Design review of a nanobody against a Paenibacillus aminoglycoside phosphotransferase domain-containing protein

Target sequence: MYLMISLFDDSIYGWYALDIAIAATHAVWWGSPADDRKSKNEFTKQFLKEFLTGYFKHNDLDTYWVRQIPMFMDYRNICSYFWWLNSWDGDESRLSEFQQTAITQAINLIHNGQMFDGCDIQL

Starting nanobody (VHH): EVQLQESGGGLVQAGGSLRLSCAASGRDLDFYAMGWFRQAPGKEREFVAEINEDGDSTYYADSVKGRFTISRDNAKNTVYLQMNSLKPEDTAVYYCAAKFFVKKSYDYWGQGTQVTVSS

In silico complex, binder last:
């Protein structure tokens, strides 16, 4: 077993960026005021501006890793799609209306090579 | 990476006006404070103006207060410097610069645009 070997010295800073990305992803999922792509992207920008302002008062993070946050958010969304597909075995009756809509959108985004709503920003 | 491109420089008579523009690509300027700097021949580069990432806070060098106005249009990813009542001492190469909003130094710079004010 590789016990976080994929998270070598440089990857320690990736953990900090990943934690921020997870917080932002959850904020978009449960806090965005509207479901359209533009509204979610703007919500993410506002969330990250506030979060990073607070974060940098007591911490520092190289700009390289800050710039990875949108990609980490995108992967977090992909992981949710994978987990939902694996857990319900394609039986739509096991899914809420929200989950059904999210899966349809995820399939379209993945098929088209596009980032998920809320992640398509550039720091 | 951020790419900054200035435009709007040129020759103008004293008392005249110019508007400089700085178009950005590669990043959302929503995360950047933006500034203008200038450098006259044989002199050190000097600060002219700064606008924060939201556009609600501006700061000017004393030499340009009341004559120059910095503004931004984040939808167009562009920052502007309106220069009025120009003086020969305003002659310089003007540079646009960007600073990630939580950092203290400007990391990205344009190529500069020449402004020449004749008497």
């Amino acid at each position: 077993m590789y016990l976080m070997i994929s998270l070598f010295d440089d990857s320690i800073y990736g953990w900090y960026a990943l934690d921020i990305a997870i917080a932002a992803t959850h904020a978009v999922w449960w806090g965005s005021p509207a479901d359209d792509r533009k509204s979610k992207n703007e919500f993410t920008k506002q969330f990250l501006k506030e979060f990073l302002t607070g974060y940098f008062k007591h911490n520092d993070l190289d700009t390289y890793w800050v710039r990875q946050i949108p990609m980490f958010m995108d992967y977090r969304n992909i992981c949710s799609y994978f987990w939902w597909l694996n857990s319900w075995d394609g039986d739509e009756s096991r899914l809420s209306e929200f989950q059904q809509t999210a899966i349809t959108q995820a399939i379209n985004l993945i098929h088209n090579g596009q980032m998920f709503d809320g992640c398509d920003i550039q720091l | 990476e951020v790419q900054l491109q200035e435009s709007g420089g040129g020759l103008v008579q004293a008392g005249g006006s110019l508007r400089l523009s700085c178009a950005a690509s590669g990043r959302d300027l929503d995360f950047y404070a933006m500034g203008w700097f200038r450098q006259a021949p044989g002199k050190e580069r000097e600060f002219v103006a700064e606008i924060n990432e939201d556009g609600d806070s501006t700061y000017y060098a004393d030499s340009v207060k009341g004559r120059f106005t910095i503004s931004r249009d984040n939808a167009k990813n562009t920052v502007y410097l309106q220069m009025n009542s120009l003086k020969p001492e305003d002659t310089a190469v003007y540079y646009c610069a960007a600073k990630f909003f939580v950092k203290k130094s400007y990391d990205y710079w344009g190529q500069g645009t020449q402004v020449t004010v004749s008497s």

The site on this Paenibacillus protein includes helical residues Lys45, Lys49, Leu52, Phe56, Thr63, Val66 and Arg67, and loop residues Asp60, Leu61, Gln122 and Leu123. The starting binder's CDR1 loop faces the lysines, Arg67 and the end of the target chain, CDR2 reaches Lys49, and CDR3 covers Leu52, Phe56 and Val66. Numbering is sequential along each chain and follows no antibody scheme.

All structures and outcomes are computed predictions, with nothing measured in a laboratory. Each candidate is compared with its parent, the best design at that point.

1. With G26D, the binder's predicted association with the target improves. In CDR1, both Gly26 and Asp26 only graze target Gln122, and binder Arg27 stops resting on target Leu123. These contacts do not explain the gain. The candidate becomes the parent.

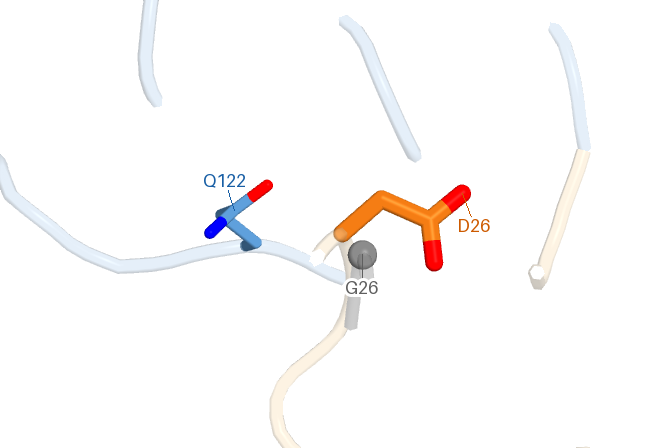
G26D near target Gln122, with the old side chain gray, the new one orange and the target blue. The close-ups each come from a single predicted structure, whose polar contacts are dashed; the description keeps to bonds found in a majority of the models.

2. If D30W+F101Q+V102M goes ahead, the parent is expected to remain by far the better binder. Its Asp30 in CDR1 forms a salt bridge with target Lys45, while Phe101 and Val102 in CDR3 together cover target Lys49, Leu52 and Phe56. The candidate cannot be placed reliably, and no single substitution can be blamed.

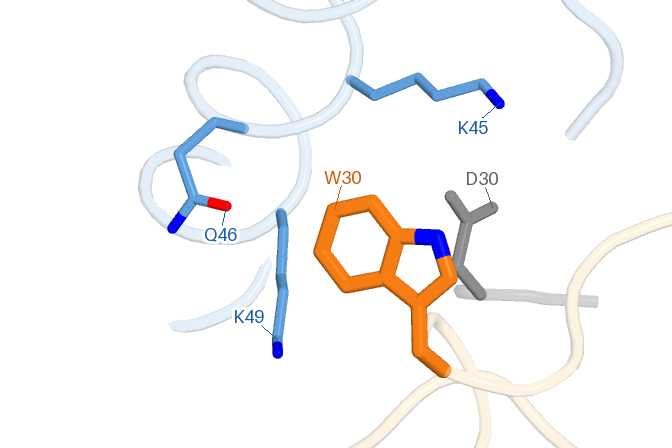
D30W with target Lys45, Gln46 and Lys49.

3. Should the binder carry F101R, its predicted affinity falls sharply. Phe101 lies against target Lys49 and Leu52, whereas Arg101 only brushes target Glu50 and Thr53, and binder Val102 also loses Leu52. A positive charge probably suits this surface of leucine and lysine much less than an aromatic ring does.

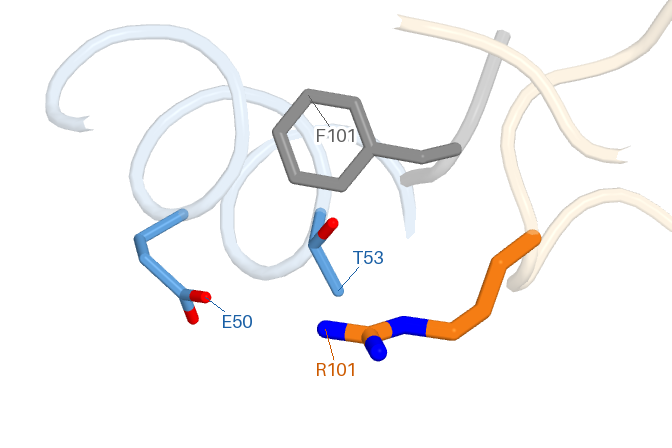
F101R with target Glu50 and Thr53, the old binder laid onto the new pose.

4. Between the parent and the Y32F candidate, neither is predicted to bind better. Removing this CDR1 hydroxyl costs a hydrogen bond to the backbone of target Leu123, but the ring still rests on that residue. The bond appears dispensable here, and the parent stays.

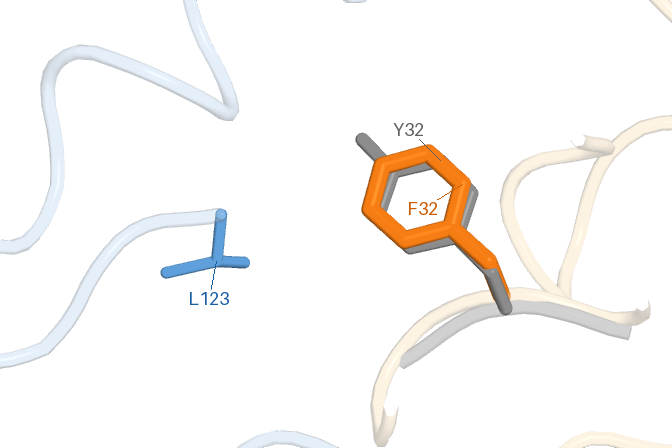
Y32F beside target Leu123.

5. With F100I, the candidate likely ranks alongside the parent in modelled binding. Phe100 in CDR3 touches target Leu52, Val66 and Leu123, while Ile100 touches Thr63 and Val66. Binder Asp28 loses its hydrogen bonds to target Gln122, but binder Phe31 and Asp107 reach target Leu48 and Thr63, respectively. Gains may offset losses, and the substitution is not kept.

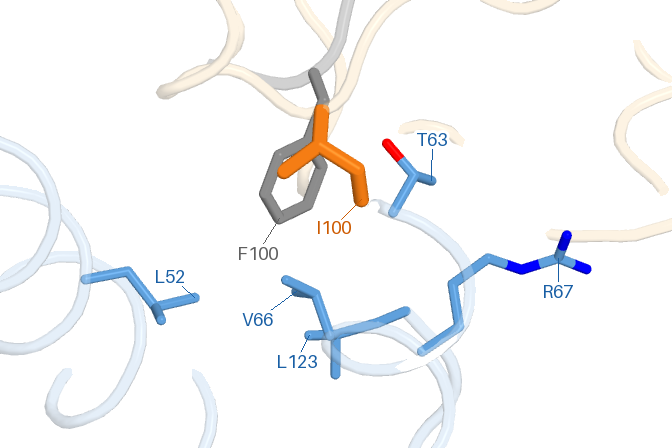
F100I among target Leu52, Thr63, Val66, Arg67 and Leu123.

6. The computed verdict on D54E is unchanged binding. Asp54 in CDR2 forms a salt bridge with target Lys49, while the longer Glu54 finds no lasting partner. That bridge seems to contribute little, as is common for solvent-exposed charge pairs. Asp54 stays.

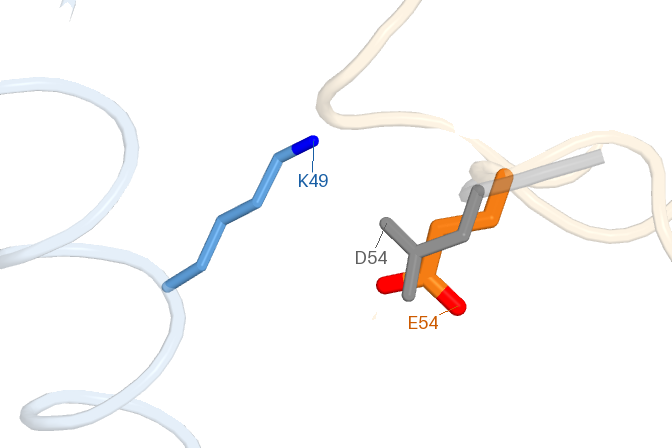
D54E near target Lys49.

7. With Y32W, the modelled association improves. Trp32 keeps the hydrogen bond to the backbone of target Leu123 but shifts its packing to target Thr63, which binder Phe100 and Asp107 now also engage. Binder Asp28 loses packing against target Lys45 and hydrogen bonds to Gln122. Similar shifts accompany F100I without benefit, so the larger ring itself may supply the gain. This is the new parent.

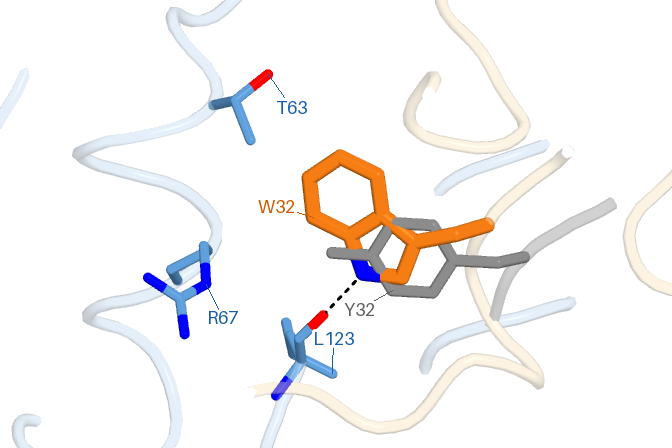
Y32W with target Thr63, Arg67 and Leu123.

8. If D26G+R27V+Y108F goes ahead, the parent is predicted to be outperformed as a binder. The restored Gly26 hydrogen-bonds through its backbone to target Gln122 as well as Arg67. Val27 gives up packing against target Arg67 but removes a positive charge beside it. In CDR3, Phe108 just reaches that arginine, where Tyr108 has no stable contact. Relief of repulsion is plausible, though no substitution is isolated. All three carry forward.

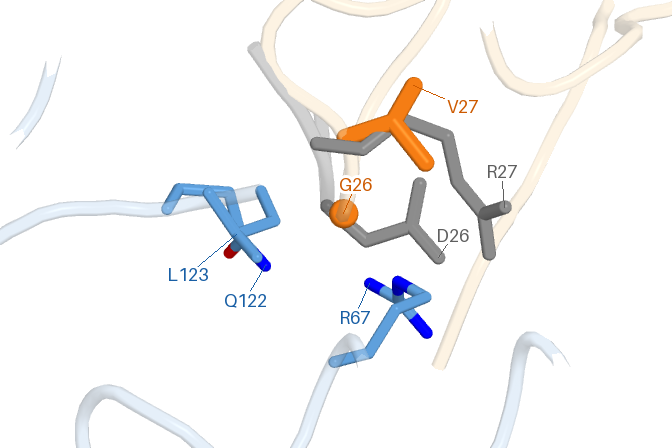
D26G+R27V with target Arg67, Gln122 and Leu123.

9. Should the binder carry G26Y+F31Y+F100Y, its affinity is expected to drop steeply. Tyr26 loses the backbone bond to target Gln122. Tyr31 keeps the phenylalanine's packing and adds a hydrogen bond to the backbone of target Lys45, while Tyr100 trades target Leu52 for Thr63. Burying hydroxyls may be costly, but these modest changes do not clearly explain so large a loss.

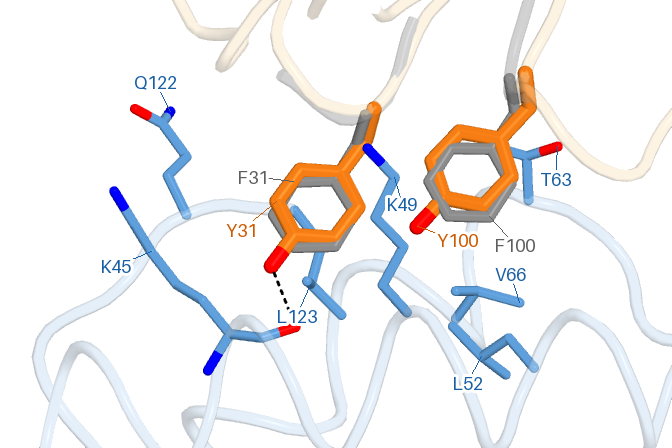
F31Y+F100Y with target Lys45, Lys49, Leu52, Thr63, Val66 and Leu123.

10. Of the parent and the D30W+E53D+V102I candidate, neither is the better binder in the prediction. Trp30 gives up the salt bridge to target Lys45 and lies across Lys45, Gln46 and Lys49. Asp53 in CDR2 gains a bridge to target Lys49, and Ile102 keeps valine's contact with target Phe56. The changes may compensate for one another, and none is kept.

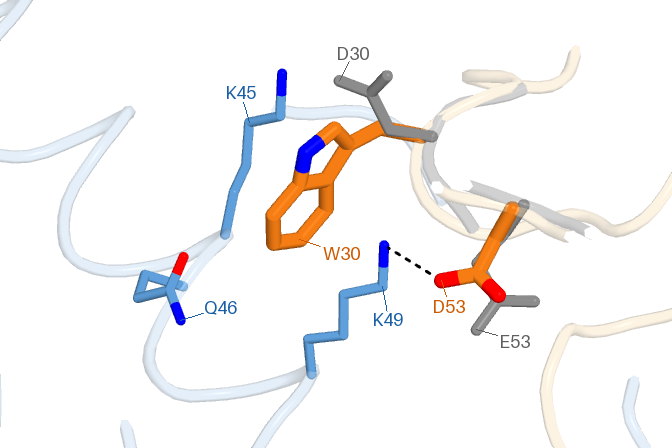
D30W+E53D with target Lys45, Gln46 and Lys49.

11. With D30N+E53Q+F101Y, predicted binding likely ranks level with the parent's. Asn30 loses the bridge to target Lys45 but retains its backbone bond to Lys49, which binder Gln53, like the glutamate, only skims. Tyr101 exchanges packing on target Leu52 for hydrogen bonds to Lys49 and Thr53. The charge of Asp30 looks optional in this combination. The parent stays.

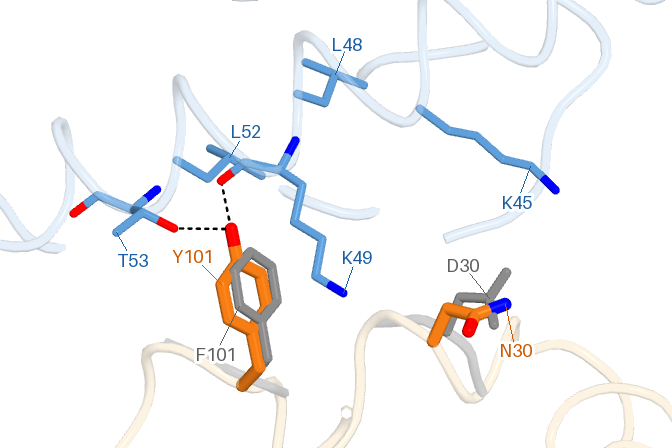
D30N+F101Y with target Lys45, Leu48, Lys49, Leu52 and Thr53.

12. The predicted verdict on D28S+D54Y+F101I is greatly reduced binding. Ser28 in CDR1 loses a salt bridge to target Lys45, and Tyr54 replaces the bridge to target Lys49 with packing. Ile101 holds target Leu52 but leaves Lys49. Weakening the hold on both lysines may be responsible, although the individual effects cannot be separated.

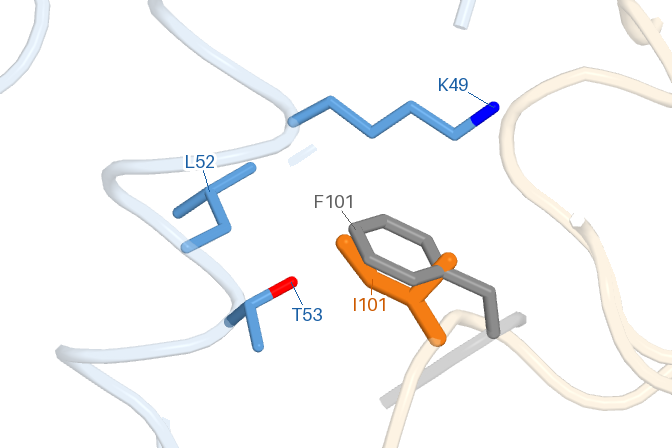
F101I with target Lys49, Leu52 and Thr53.

13. With D28Y, the computed association deteriorates. Tyr28 lies against target Lys45, Ile121 and Gln122, and its backbone hydrogen bond moves from target Leu123 to Gln122, which binder Gly26 releases. The added packing apparently cannot make up for this rearrangement and the lost salt bridge to Lys45.

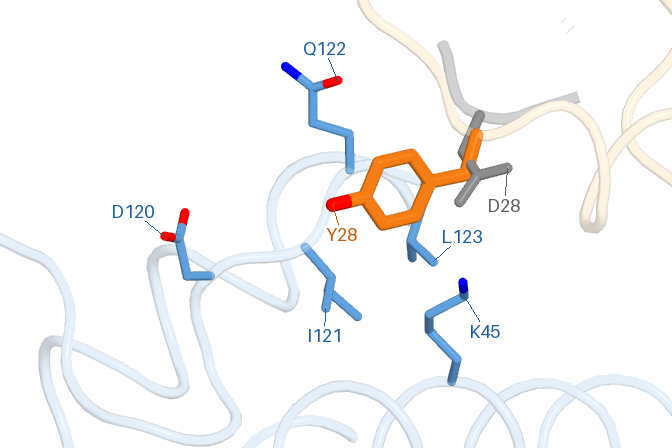
D28Y with target Lys45 and Asp120 through Leu123.

14. If F31I goes ahead, the parent is expected to remain the better binder. Phe31 in CDR1 spans target Lys45, Lys49 and Leu123, but Ile31 reaches only Leu123, and binder Asp30 loses its backbone bond to Lys49. Hydrophobicity alone seems insufficient without a ring broad enough to cover the lysines' hydrocarbon stems.

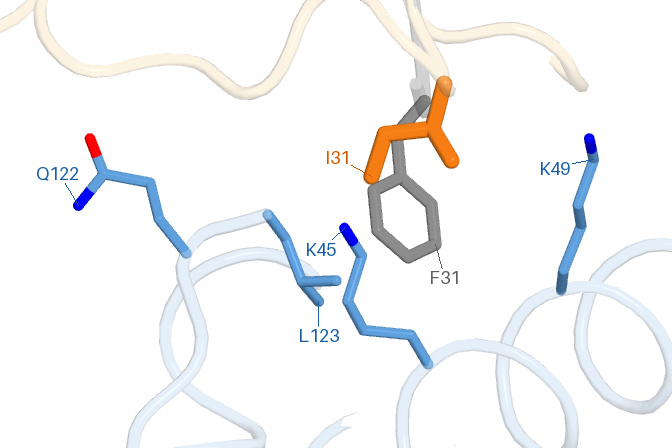
F31I with target Lys45, Lys49, Gln122 and Leu123.

15. Should the binder carry F31W, its predicted affinity holds steady. Trp31 preserves the phenylalanine's contacts, adding target Leu48 and a hydrogen bond to the backbone of target Gln122. A larger ring appears to fit without further benefit, so Phe31 stays.

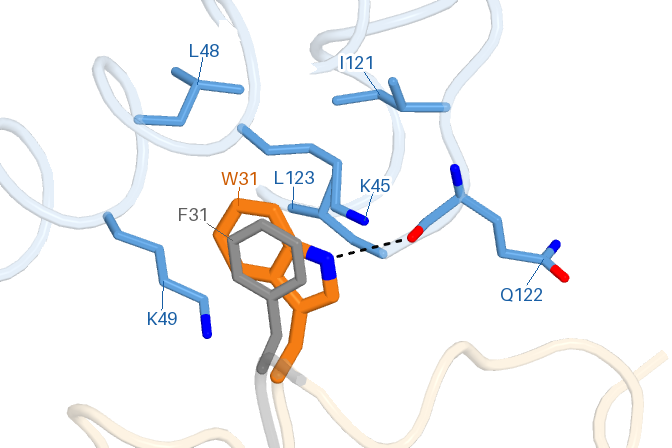
F31W with target Lys45, Leu48, Lys49 and Ile121 through Leu123.

16. Of the parent and the F31K candidate, the better predicted binder is the parent, by a wide margin. No dependable bound structure emerges. Lysine removes the ring and would bring a positive charge near target Lys45 and Lys49, so lost packing and repulsion are both plausible causes.

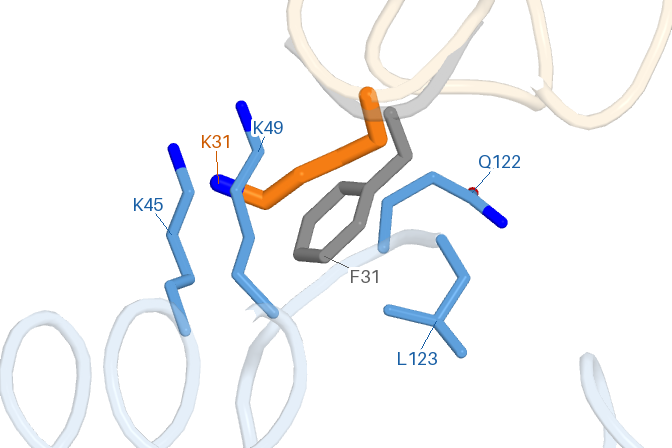
F31K laid onto the earlier design's pose, with target Lys45, Lys49, Gln122 and Leu123.

17. With D28T+F31G+F100Y, the candidate likely ranks far below the parent in computed binding. Its position on the target is too uncertain to assign contacts. It lacks both the Asp28 charge and the Phe31 ring that meet target Lys45, and adds a hydroxyl where Phe100 meets target Leu52 and Val66. Any of these could contribute.

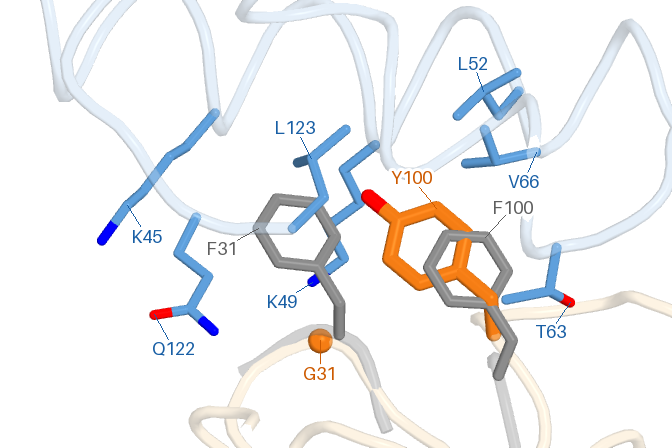
F31G+F100Y with target Lys45, Lys49, Leu52, Thr63, Val66 and Leu123.

The best design is candidate 8, which is predicted to bind far better than the start, with a confidently modelled interface. It carries R27V+Y32W+Y108F, position 26 having returned to glycine.

Final sequence: EVQLQESGGGLVQAGGSLRLSCAASGVDLDFWAMGWFRQAPGKEREFVAEINEDGDSTYYADSVKGRFTISRDNAKNTVYLQMNSLKPEDTAVYYCAAKFFVKKSYDFWGQGTQVTVSS

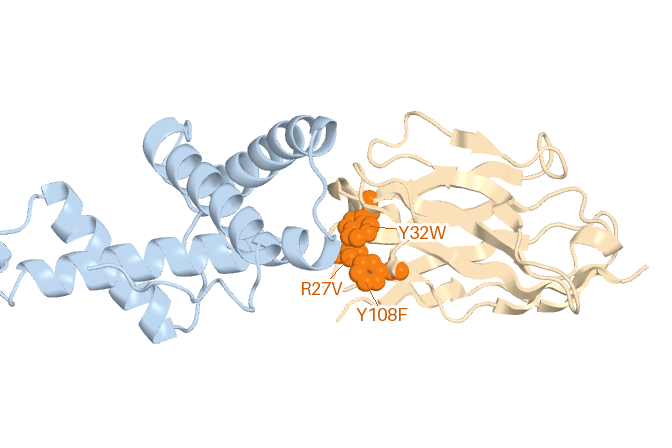
The final complex, with the target pale blue, the binder pale orange and side chains that differ from the start as orange spheres.

The predictions favor an aromatic CDR1 supported by acidic residues. Binder position 31 wants phenylalanine or tryptophan across target Lys45, Lys49 and Leu123. Position 32 does best with tryptophan reaching target Thr63, and position 28 with aspartate paired to target Lys45. Near target Arg67, binder Gly26, Val27 and Phe108 are favored as a set.

In CDR3, the predictions favor a hydrophobic residue at 100, phenylalanine or isoleucine, against target Val66, and a ring at 101 against target Lys49. Binder Val102 and Lys103 cover target Phe56, and Lys103 pairs with target Asp60, though its importance is untested. Binder positions 30, 53 and 54 appear more forgiving, the first two judged only in combinations.

The clearest things to avoid are positive charges at binder positions 31 and 101, followed by isoleucine at 31 and tyrosine at 28. Tyr100 is suspect, appearing only in combinations that fare badly. Extra contacts alone do not reliably improve predicted binding.